Target, the Sphingomonas copper chaperone PCu(A)C: MTMRCGIWCRLSALAAAALLAGCDGGSGQPRAEGAWVRLPAVAGRPAAAYVTLRGGREAVKLKTMQVPAARRVELHRSMSDGGMMSMTPIDRIDVPAGGTVSLEPGGMHAMLFDLDPALKAGGTTRMTLMFDRAPAIELEATLVAPGGAKPE

Starting design, a 70-residue minibinder: DYYYYEGFDPFEFAFHNREFRYRYREYRRTGDPRELLRVFRRILRRNFGYSEREIEQAKREFLEFVRAQR

Co-folded model of the target and the binder:
């Protein structure tokens, strides 16, 4: 067999890498990615945290987010009605099996109260996600300046 | 039901306001932020309950943000 077989195996490895991401979802457990925190314009005001949730084999509910650098974390949903923006607290976020749910500006998010004022844009902070029926997920959230967009 | 605006980024929230968007375009054209900042102060006080000290800090942060967009 020629060197072409080795090239095809490498291309298969690239496809396997994509399948590995899907296999984590196929393992039955949810996954989280792209966590970030938008720092407040004024110290002492709440910050907002965002993350993308990937469902596993079963539907789960995100019940709690913890951010050790914040005294309190609340989950909220934003609404736009007749040009008026508002938000309402929620006690869970449903993650469908095999689905994707993104916390993002203008949608669902976490409010972080009394965030450590020493945190600066460009750094990170720890975020823990606790589900009703899945292991907790711990990840680093990227800190973004006020007005900043979702980091790459 | 109750509404909290505090969790919004005040810069992002302000851009949903029609008068703010109008004054932002004027600022981009003229370089003069005075009317834009007047509208921004109103939003911060009315919707976010900022004190005057907080408003002054937020105005400085906002100017830094919009200047970085140029």
């Amino acid at each position: 067999m020629t060197m072409r077989c080795g090239i095809w195996c490498r291309l298969s490895a690239l496809a396997a890498a994509a399948l590995l991401a899907g296999c984590d979802g196929g393992s039955g457990q949810p996954r989280a990615e792209g966590a970030w925190v938008r720092l407040p314009a004024v110290a002492g005001r709440p910050a907002a945290a965002y993350v993308t949730l990937r469902g596993g084999r079963e539907a789960v509910k995100l019940k709690t987010m913890q951010v050790p650098a914040a005294r309190r974390v609340e989950l909220h949903r934003s609404m736009s009605d007749g040009g008026m923006m508002s938000m309402t607290p929620i006690d869970r976020i449903d993650v469908p099996a095999g689905g994707t749910v993104s916390l993002e500006p203008g949608g669902m998010h976490a409010m972080l109260f009394d965030l450590d004022p020493a945190l600066k844009a460009g750094g990170t902070t720890r975020m823990t996600l606790m589900f009703d029926r899945a292991p907790a997920i711990e990840l680093e959230a990227t800190l973004v300046a006020p007005g900043g967009a979702k980091p790459e | 039901d109750y509404y909290y605006y505090e969790g919004f980024d005040p810069f992002e929230f302000a851009f949903h306001n029609r008068e703010f968007r109008y004054r932002y375009r004027e600022y981009r054209r003229t370089g003069d932020p005075r009317e834009l900042l007047r509208v921004f102060r109103r939003i911060l006080r009315r919707n976010f309950g900022y004190s005057e000290r907080e408003i002054e800090q937020a105005k400085r942060e906002f100017l830094e943000f919009v200047r970085a967009q140029r």

The target's site combines strand residues Arg38, His76 and Met85 to Met87 with loop residues Ala41 to Ala43, Arg45, Pro105, Pro146 and Gly147. All structures and outcomes here are computed predictions, not measurements. Each candidate mutates the reference, the best binder so far, and is compared with it.

## Candidate 1

Problem: What does Y5D+E6P+F8I do in the binder's opening loop?

Solution: It is predicted to destabilize the complex severely, leaving no reliable pose. In the reference, Glu6 forms a salt bridge with target Arg45, Phe8 rests against target Ser78 and Met85 to Met87, and Tyr5 only grazes the surface. Losing charge and aromatic area together may be too much.

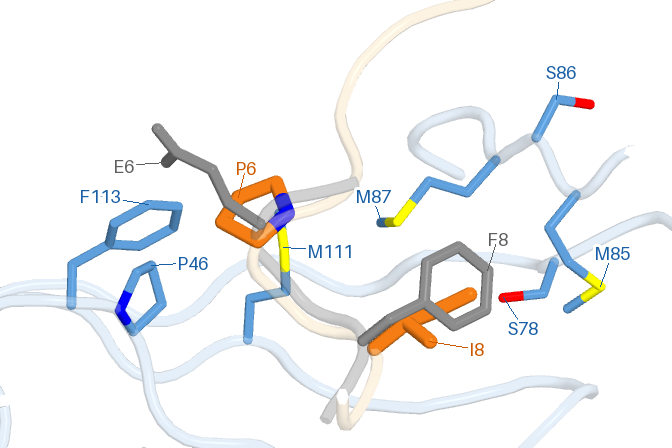
F8I and E6P near target Pro46, Met85 and Met87, with old side chains gray, new ones orange and target residues blue. Throughout, dashed lines are the polar contacts of just the one model drawn; the text counts only contacts that most of the models share.

## Candidate 2

Problem: How does Y4L+Y5F+Q57L fare, spanning the opening loop and helix 4?

Solution: Predicted affinity decreases. Phe5 settles against target Met85 and Ser86, Leu57 keeps touching target Val42, and binder Glu12 reaches target Pro105. Leu4, however, loses the tyrosine's contact with target Met87, a possible cost.

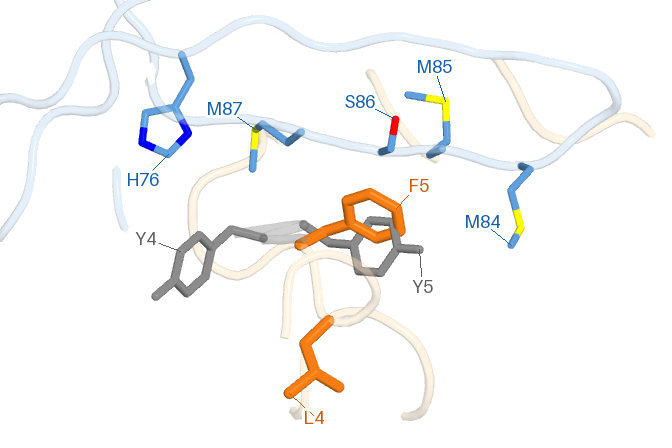
Y5F and Y4L beside target Met85, Ser86 and Met87.

## Candidate 3

Problem: What follows from Y50V+E54M+A58L, in helix 4 and the loop before it?

Solution: The modelled interface deteriorates sharply, and no dependable pose emerges. Binder Tyr50 and Glu54 had both touched target Val42, with the ring against target Arg45 and the carboxylate pairing with it. Greasy replacements cannot supply that charge, and Leu58 may crowd a spot where alanine just brushed target Val42.

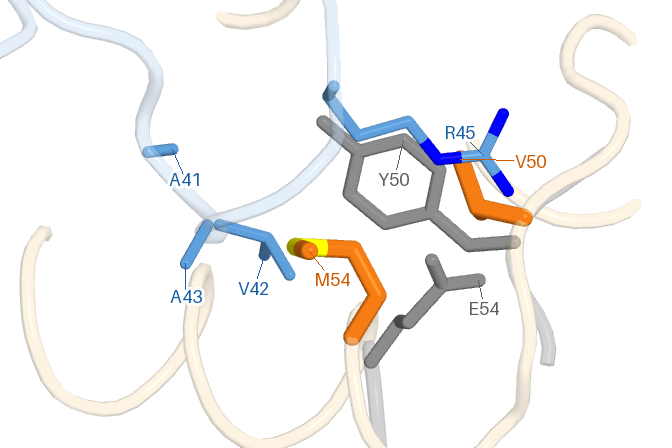
Y50V and E54M overlaid near target Val42 and Arg45.

## Candidate 4

Problem: Where does E12F+Y50E+A58V, which reaches into helix 1, land?

Solution: Far behind in the prediction, with the binder's placement uncertain. Phenylalanine cannot replace Glu12's salt bridge to target Arg38. Glutamate at binder position 50 might complement target Arg45, but gives up the ring's packing.

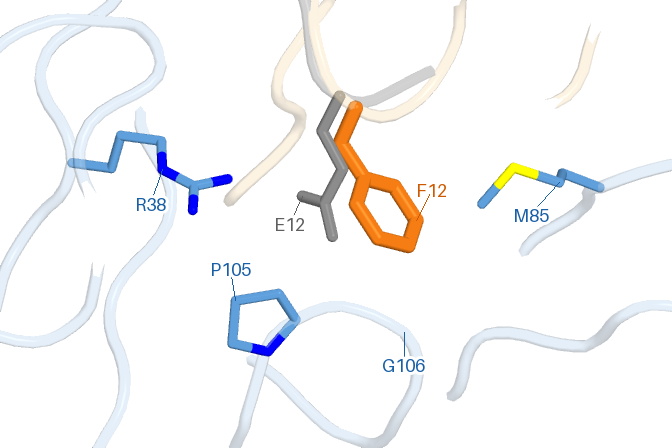
E12F overlaid near target Arg38 and Pro105.

## Candidate 5

Problem: What happens with Y4I+Y50D+E54Y?

Solution: Predicted affinity falls steeply, without a trustworthy pose. The binder still offers an acid and a tyrosine near target Arg45, but in exchanged places, so geometry may matter as much as composition. Tyr4's contact with target Met87 is also at stake.

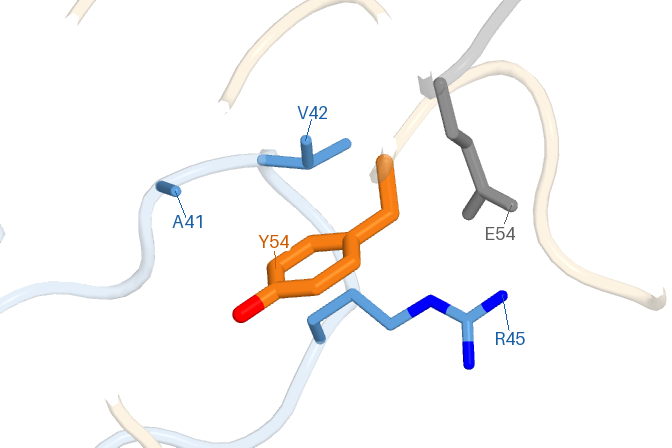
E54Y overlaid beside target Val42 and Arg45.

## Candidate 6

Problem: How does the binder respond to E6L+E54Y+E61L?

Solution: The mutations are predicted to destabilize the complex greatly, and its pose is unresolved. Glu6 and Glu54 both paired with target Arg45, which plausibly misses that negative charge. Glu61 had only skimmed target Ala41 and Pro146.

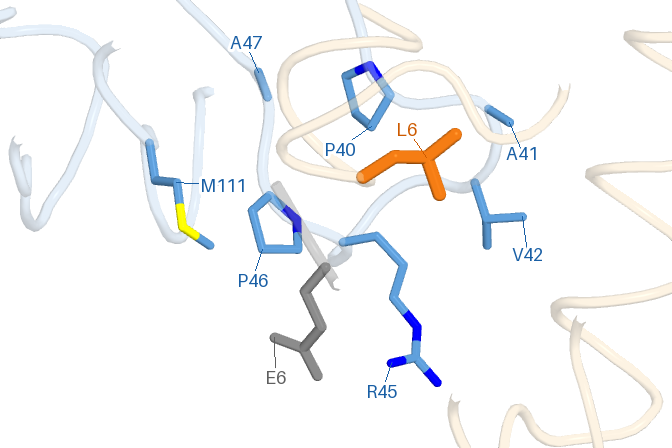
E6L overlaid near target Arg45 and Pro46.

## Candidate 7

Problem: What is the effect of E6S+F8Y+Q57Y?

Solution: This candidate comes out behind in the prediction. Ser6 gives up the salt bridge to target Arg45 and hardly reaches target Pro46. Tyr8 keeps the methionine contacts but loses target Ser86, while Tyr57 still meets target Val42. Thinner loop packing could explain the decline.

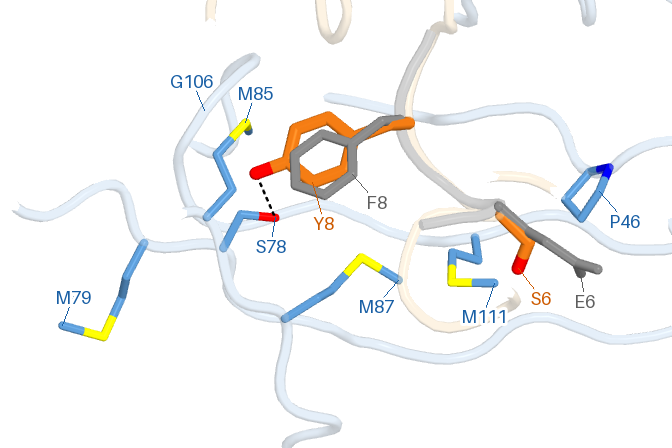
F8Y and E6S near target Pro46, Met85 and Met87.

## Candidate 8

Problem: What comes of D9V+Q57N+F65S?

Solution: The modelled interface deteriorates badly, yielding no credible pose. Asp9, in the opening loop, had paired with target Arg38 and hydrogen-bonded to the backbone of target Gly147; valine's side chain can do neither. Helix 4 also gets smaller side chains where it touched target Val42 and Gly147.

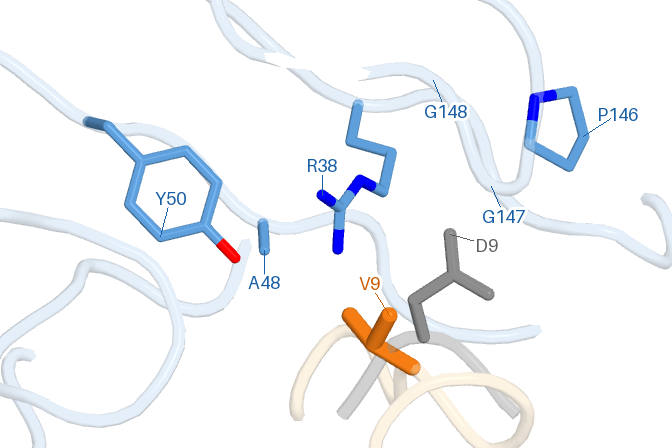
D9V overlaid near target Arg38 and Gly147.

## Candidate 9

Problem: How does E6P+F11I+E61A compare?

Solution: It comes out far ahead in the prediction and becomes the reference. Pro6 lies against target Pro46 and Met111. Ile11, in helix 1, keeps target Pro146 and Gly147 but leaves target Ala41, which binder Pro10 and Ala61 now contact. Ala61 also meets target Pro146, and binder Gln57 gains a hydrogen bond to target Ala43's backbone.

Smaller nonpolar side chains may let the surfaces nest more closely, though no single mutation can be credited. The gain comes despite losing binder salt bridges from positions 6 and 9, and backbone hydrogen bonds from Phe48 and Gly49 to target Arg45. E6P also appeared in candidate 1, so its companions matter.

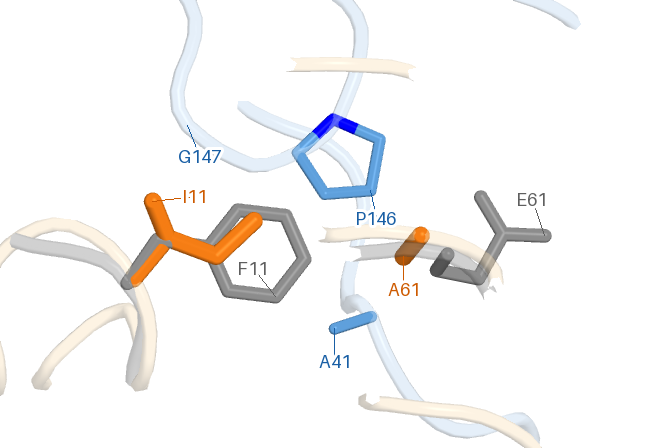
F11I and E61A beside target Ala41, Pro146 and Gly147.

## Candidate 10

Problem: What does D9E+I11V+Q57E bring?

Solution: Predicted affinity decreases sharply. The pose shifts: Glu9 leaves target Arg38 and Gly147 for Met87, and Val11 makes no lasting contact. Binder Phe8 and Pro10 lose packing, although Glu57 preserves the glutamine's interactions. Side-chain length at positions 9 and 11 may be critical.

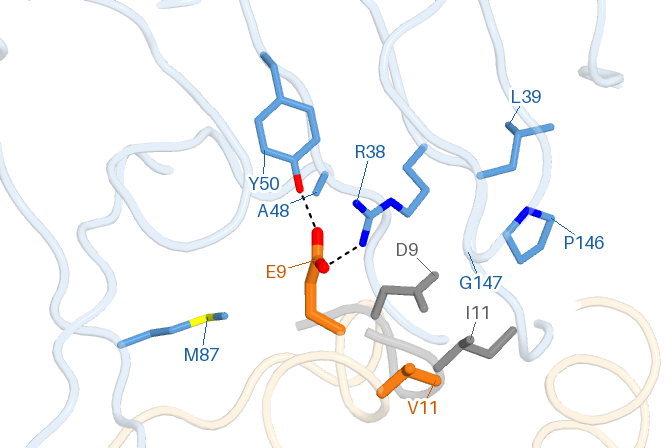
D9E and I11V near target Arg38, Met87 and Pro146.

## Candidate 11

Problem: What about Y5R+P6A+I11P?

Solution: The candidate falls far behind in the prediction, with no settled pose. Tyr5 had hydrogen-bonded to target Met85's backbone, while Pro6 and Ile11 lay against target prolines. Their replacements may fit less well, and proline could distort the start of helix 1.

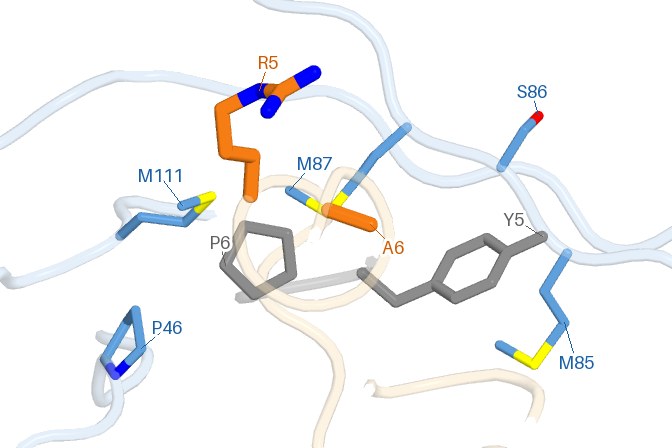
P6A and Y5R overlaid near target Pro46, Met85 and Ser86.

## Candidate 12

Problem: How does H16Q+F48L+F65Y, in helices 1, 3 and 4, perform?

Solution: The modelled interface improves, making this the reference. Gln16 has less contact with target Met85 than histidine did, Leu48 only grazes target Arg45 as before, and Tyr65 keeps a ring against target Gly147. These contacts do not explain the gain.

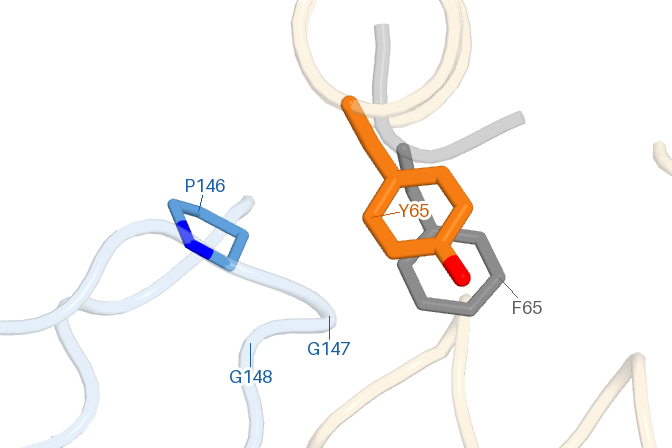
F65Y beside target Pro146, Gly147 and Gly148.

## Candidate 13

Problem: What results from Y3M+D9H+I11V?

Solution: Predicted affinity drops heavily. Met3 loses the backbone hydrogen bond to target Met87. In a shifted pose, His9 finds target Leu39, Ala47 and Ala48, and Val11 trades target Gly147 for Arg38. Binder positions 9 and 12, both salt-bridged to target Arg38 in the current reference, lose that pairing, and the new contacts apparently cannot compensate.

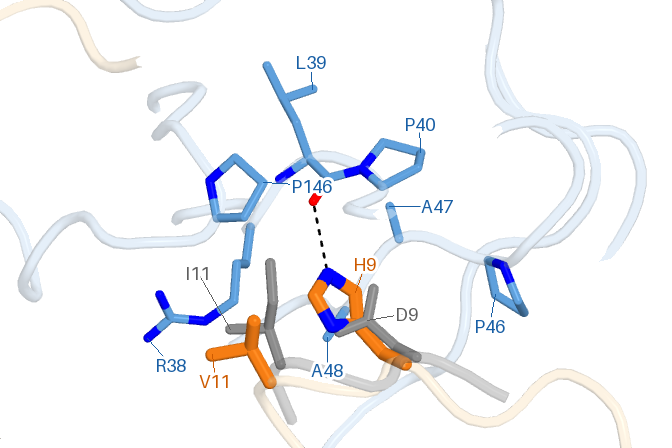
D9H and I11V near target Arg38, Leu39 and Pro146.

## Candidate 14

Problem: Where does Y5W+Y50K+A58S stand?

Solution: It is predicted to destabilize the complex markedly, with no convincing pose. Tyr5 and Ala58 made only glancing contacts. That makes Y50K the likeliest cause, since it removes the ring from target Val42 and puts positive charge near target Arg45.

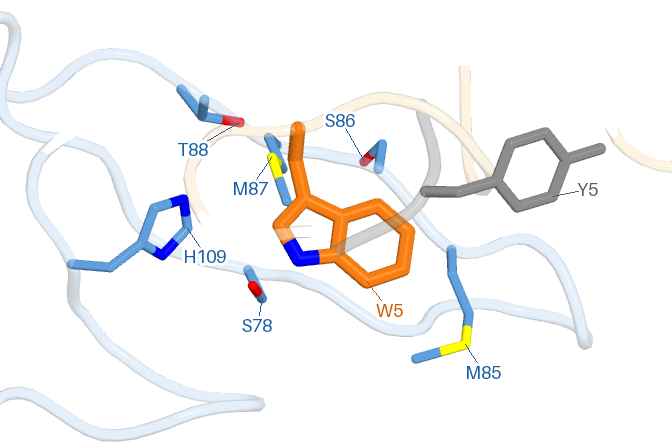
Y5W overlaid beside target Met85, Ser86 and Met87.

## Candidate 15

Problem: What does P6Y+I11F+F62L change?

Solution: The modelled interface deteriorates greatly. Yet Tyr6 reaches target Pro46, Phe11 adds target Ala41, and binder Gln16 meets target Met85. Position 62, in helix 4, has no persistent target contact either way. The contacts leave the loss unexplained, and more touching need not mean a better fit.

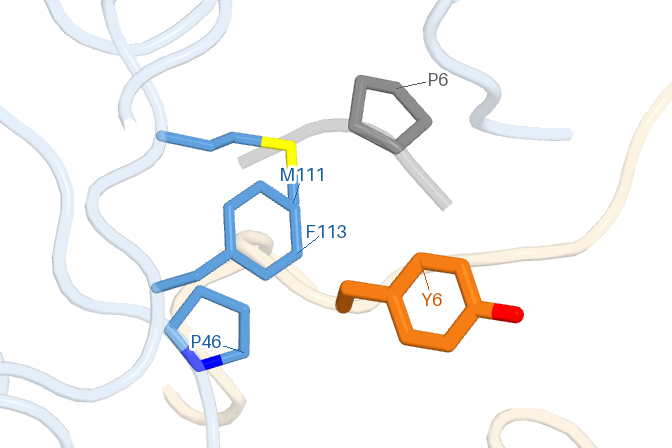
P6Y near target Pro46, Met111 and Phe113.

## Candidate 16

Problem: How does Y5E+D9Q+Y50K turn out?

Solution: Far behind in the prediction, without a reliable pose. Gln9 lacks aspartate's charge for target Arg38, while Lys50 may repel target Arg45, so both arginine contacts probably suffer. The replaced Tyr5 had little contact.

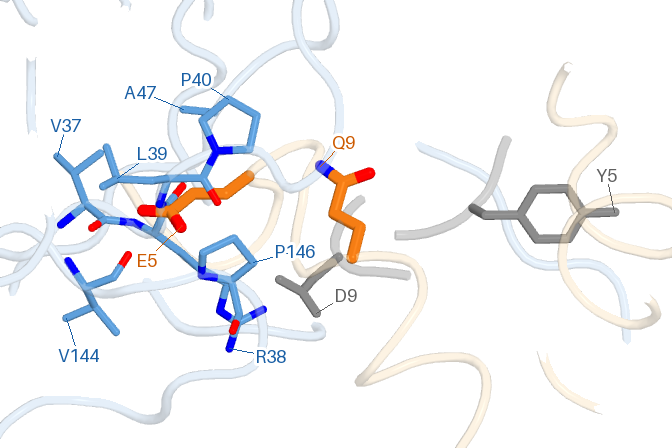
D9Q and Y5E overlaid near target Arg38, Leu39 and Pro146.

## Candidate 17

Problem: What is the outcome of Y4V+D9E+A58E?

Solution: Predicted affinity decreases greatly, and the pose is uncertain. Tyr4 had no lasting contact by this stage. Glu9 keeps the charge but may be too long to engage both target Arg38 and Gly147, and Glu58 may crowd target Ala41 and Val42.

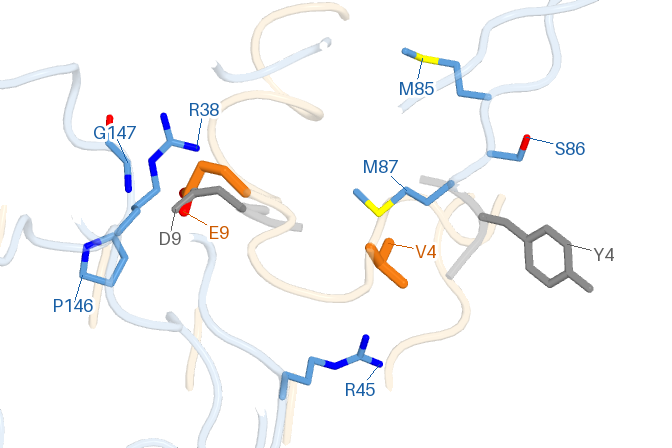
D9E and Y4V overlaid near target Arg38, Met87 and Gly147.

## What the target wants

Candidate 12 is the best overall, carrying E6P+F11I+H16Q+F48L+E61A+F65Y. It has a confidently modelled interface and comes out far ahead of the start in the prediction.

Final sequence: DYYYYPGFDPIEFAFQNREFRYRYREYRRTGDPRELLRVFRRILRRNLGYSEREIEQAKRAFLEYVRAQR

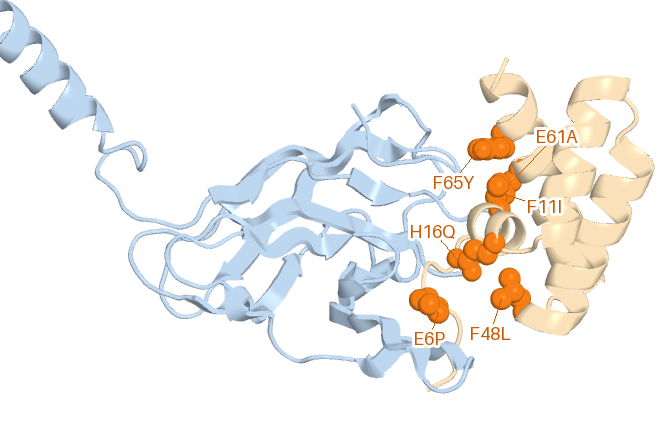
The final complex, with the target pale blue, the binder pale orange and side chains that differ from the start as orange spheres.

The predictions favor acids facing the target's arginines: binder Asp9 and Glu12 at Arg38, and Glu54 at Arg45. Aspartate's short reach also suits target Gly147's backbone, and Tyr50 supplies a ring against target Val42 and Arg45.

Around target Ala41, Pro146 and Gly147, they favor compact nonpolar binder residues, Pro10, Ile11 and Ala61, flanked by aromatic Tyr65. Binder Gln57 hydrogen-bonds to target Ala43's backbone, while Phe8's ring and Tyr3's backbone engage target Met87.

They disfavor replacing binder Asp9, even with glutamate, giving up Tyr50 or Glu54, shrinking Ile11 to valine, or enlarging Ala58. Because mutations always came in groups, these preferences are inferences from recurring patterns.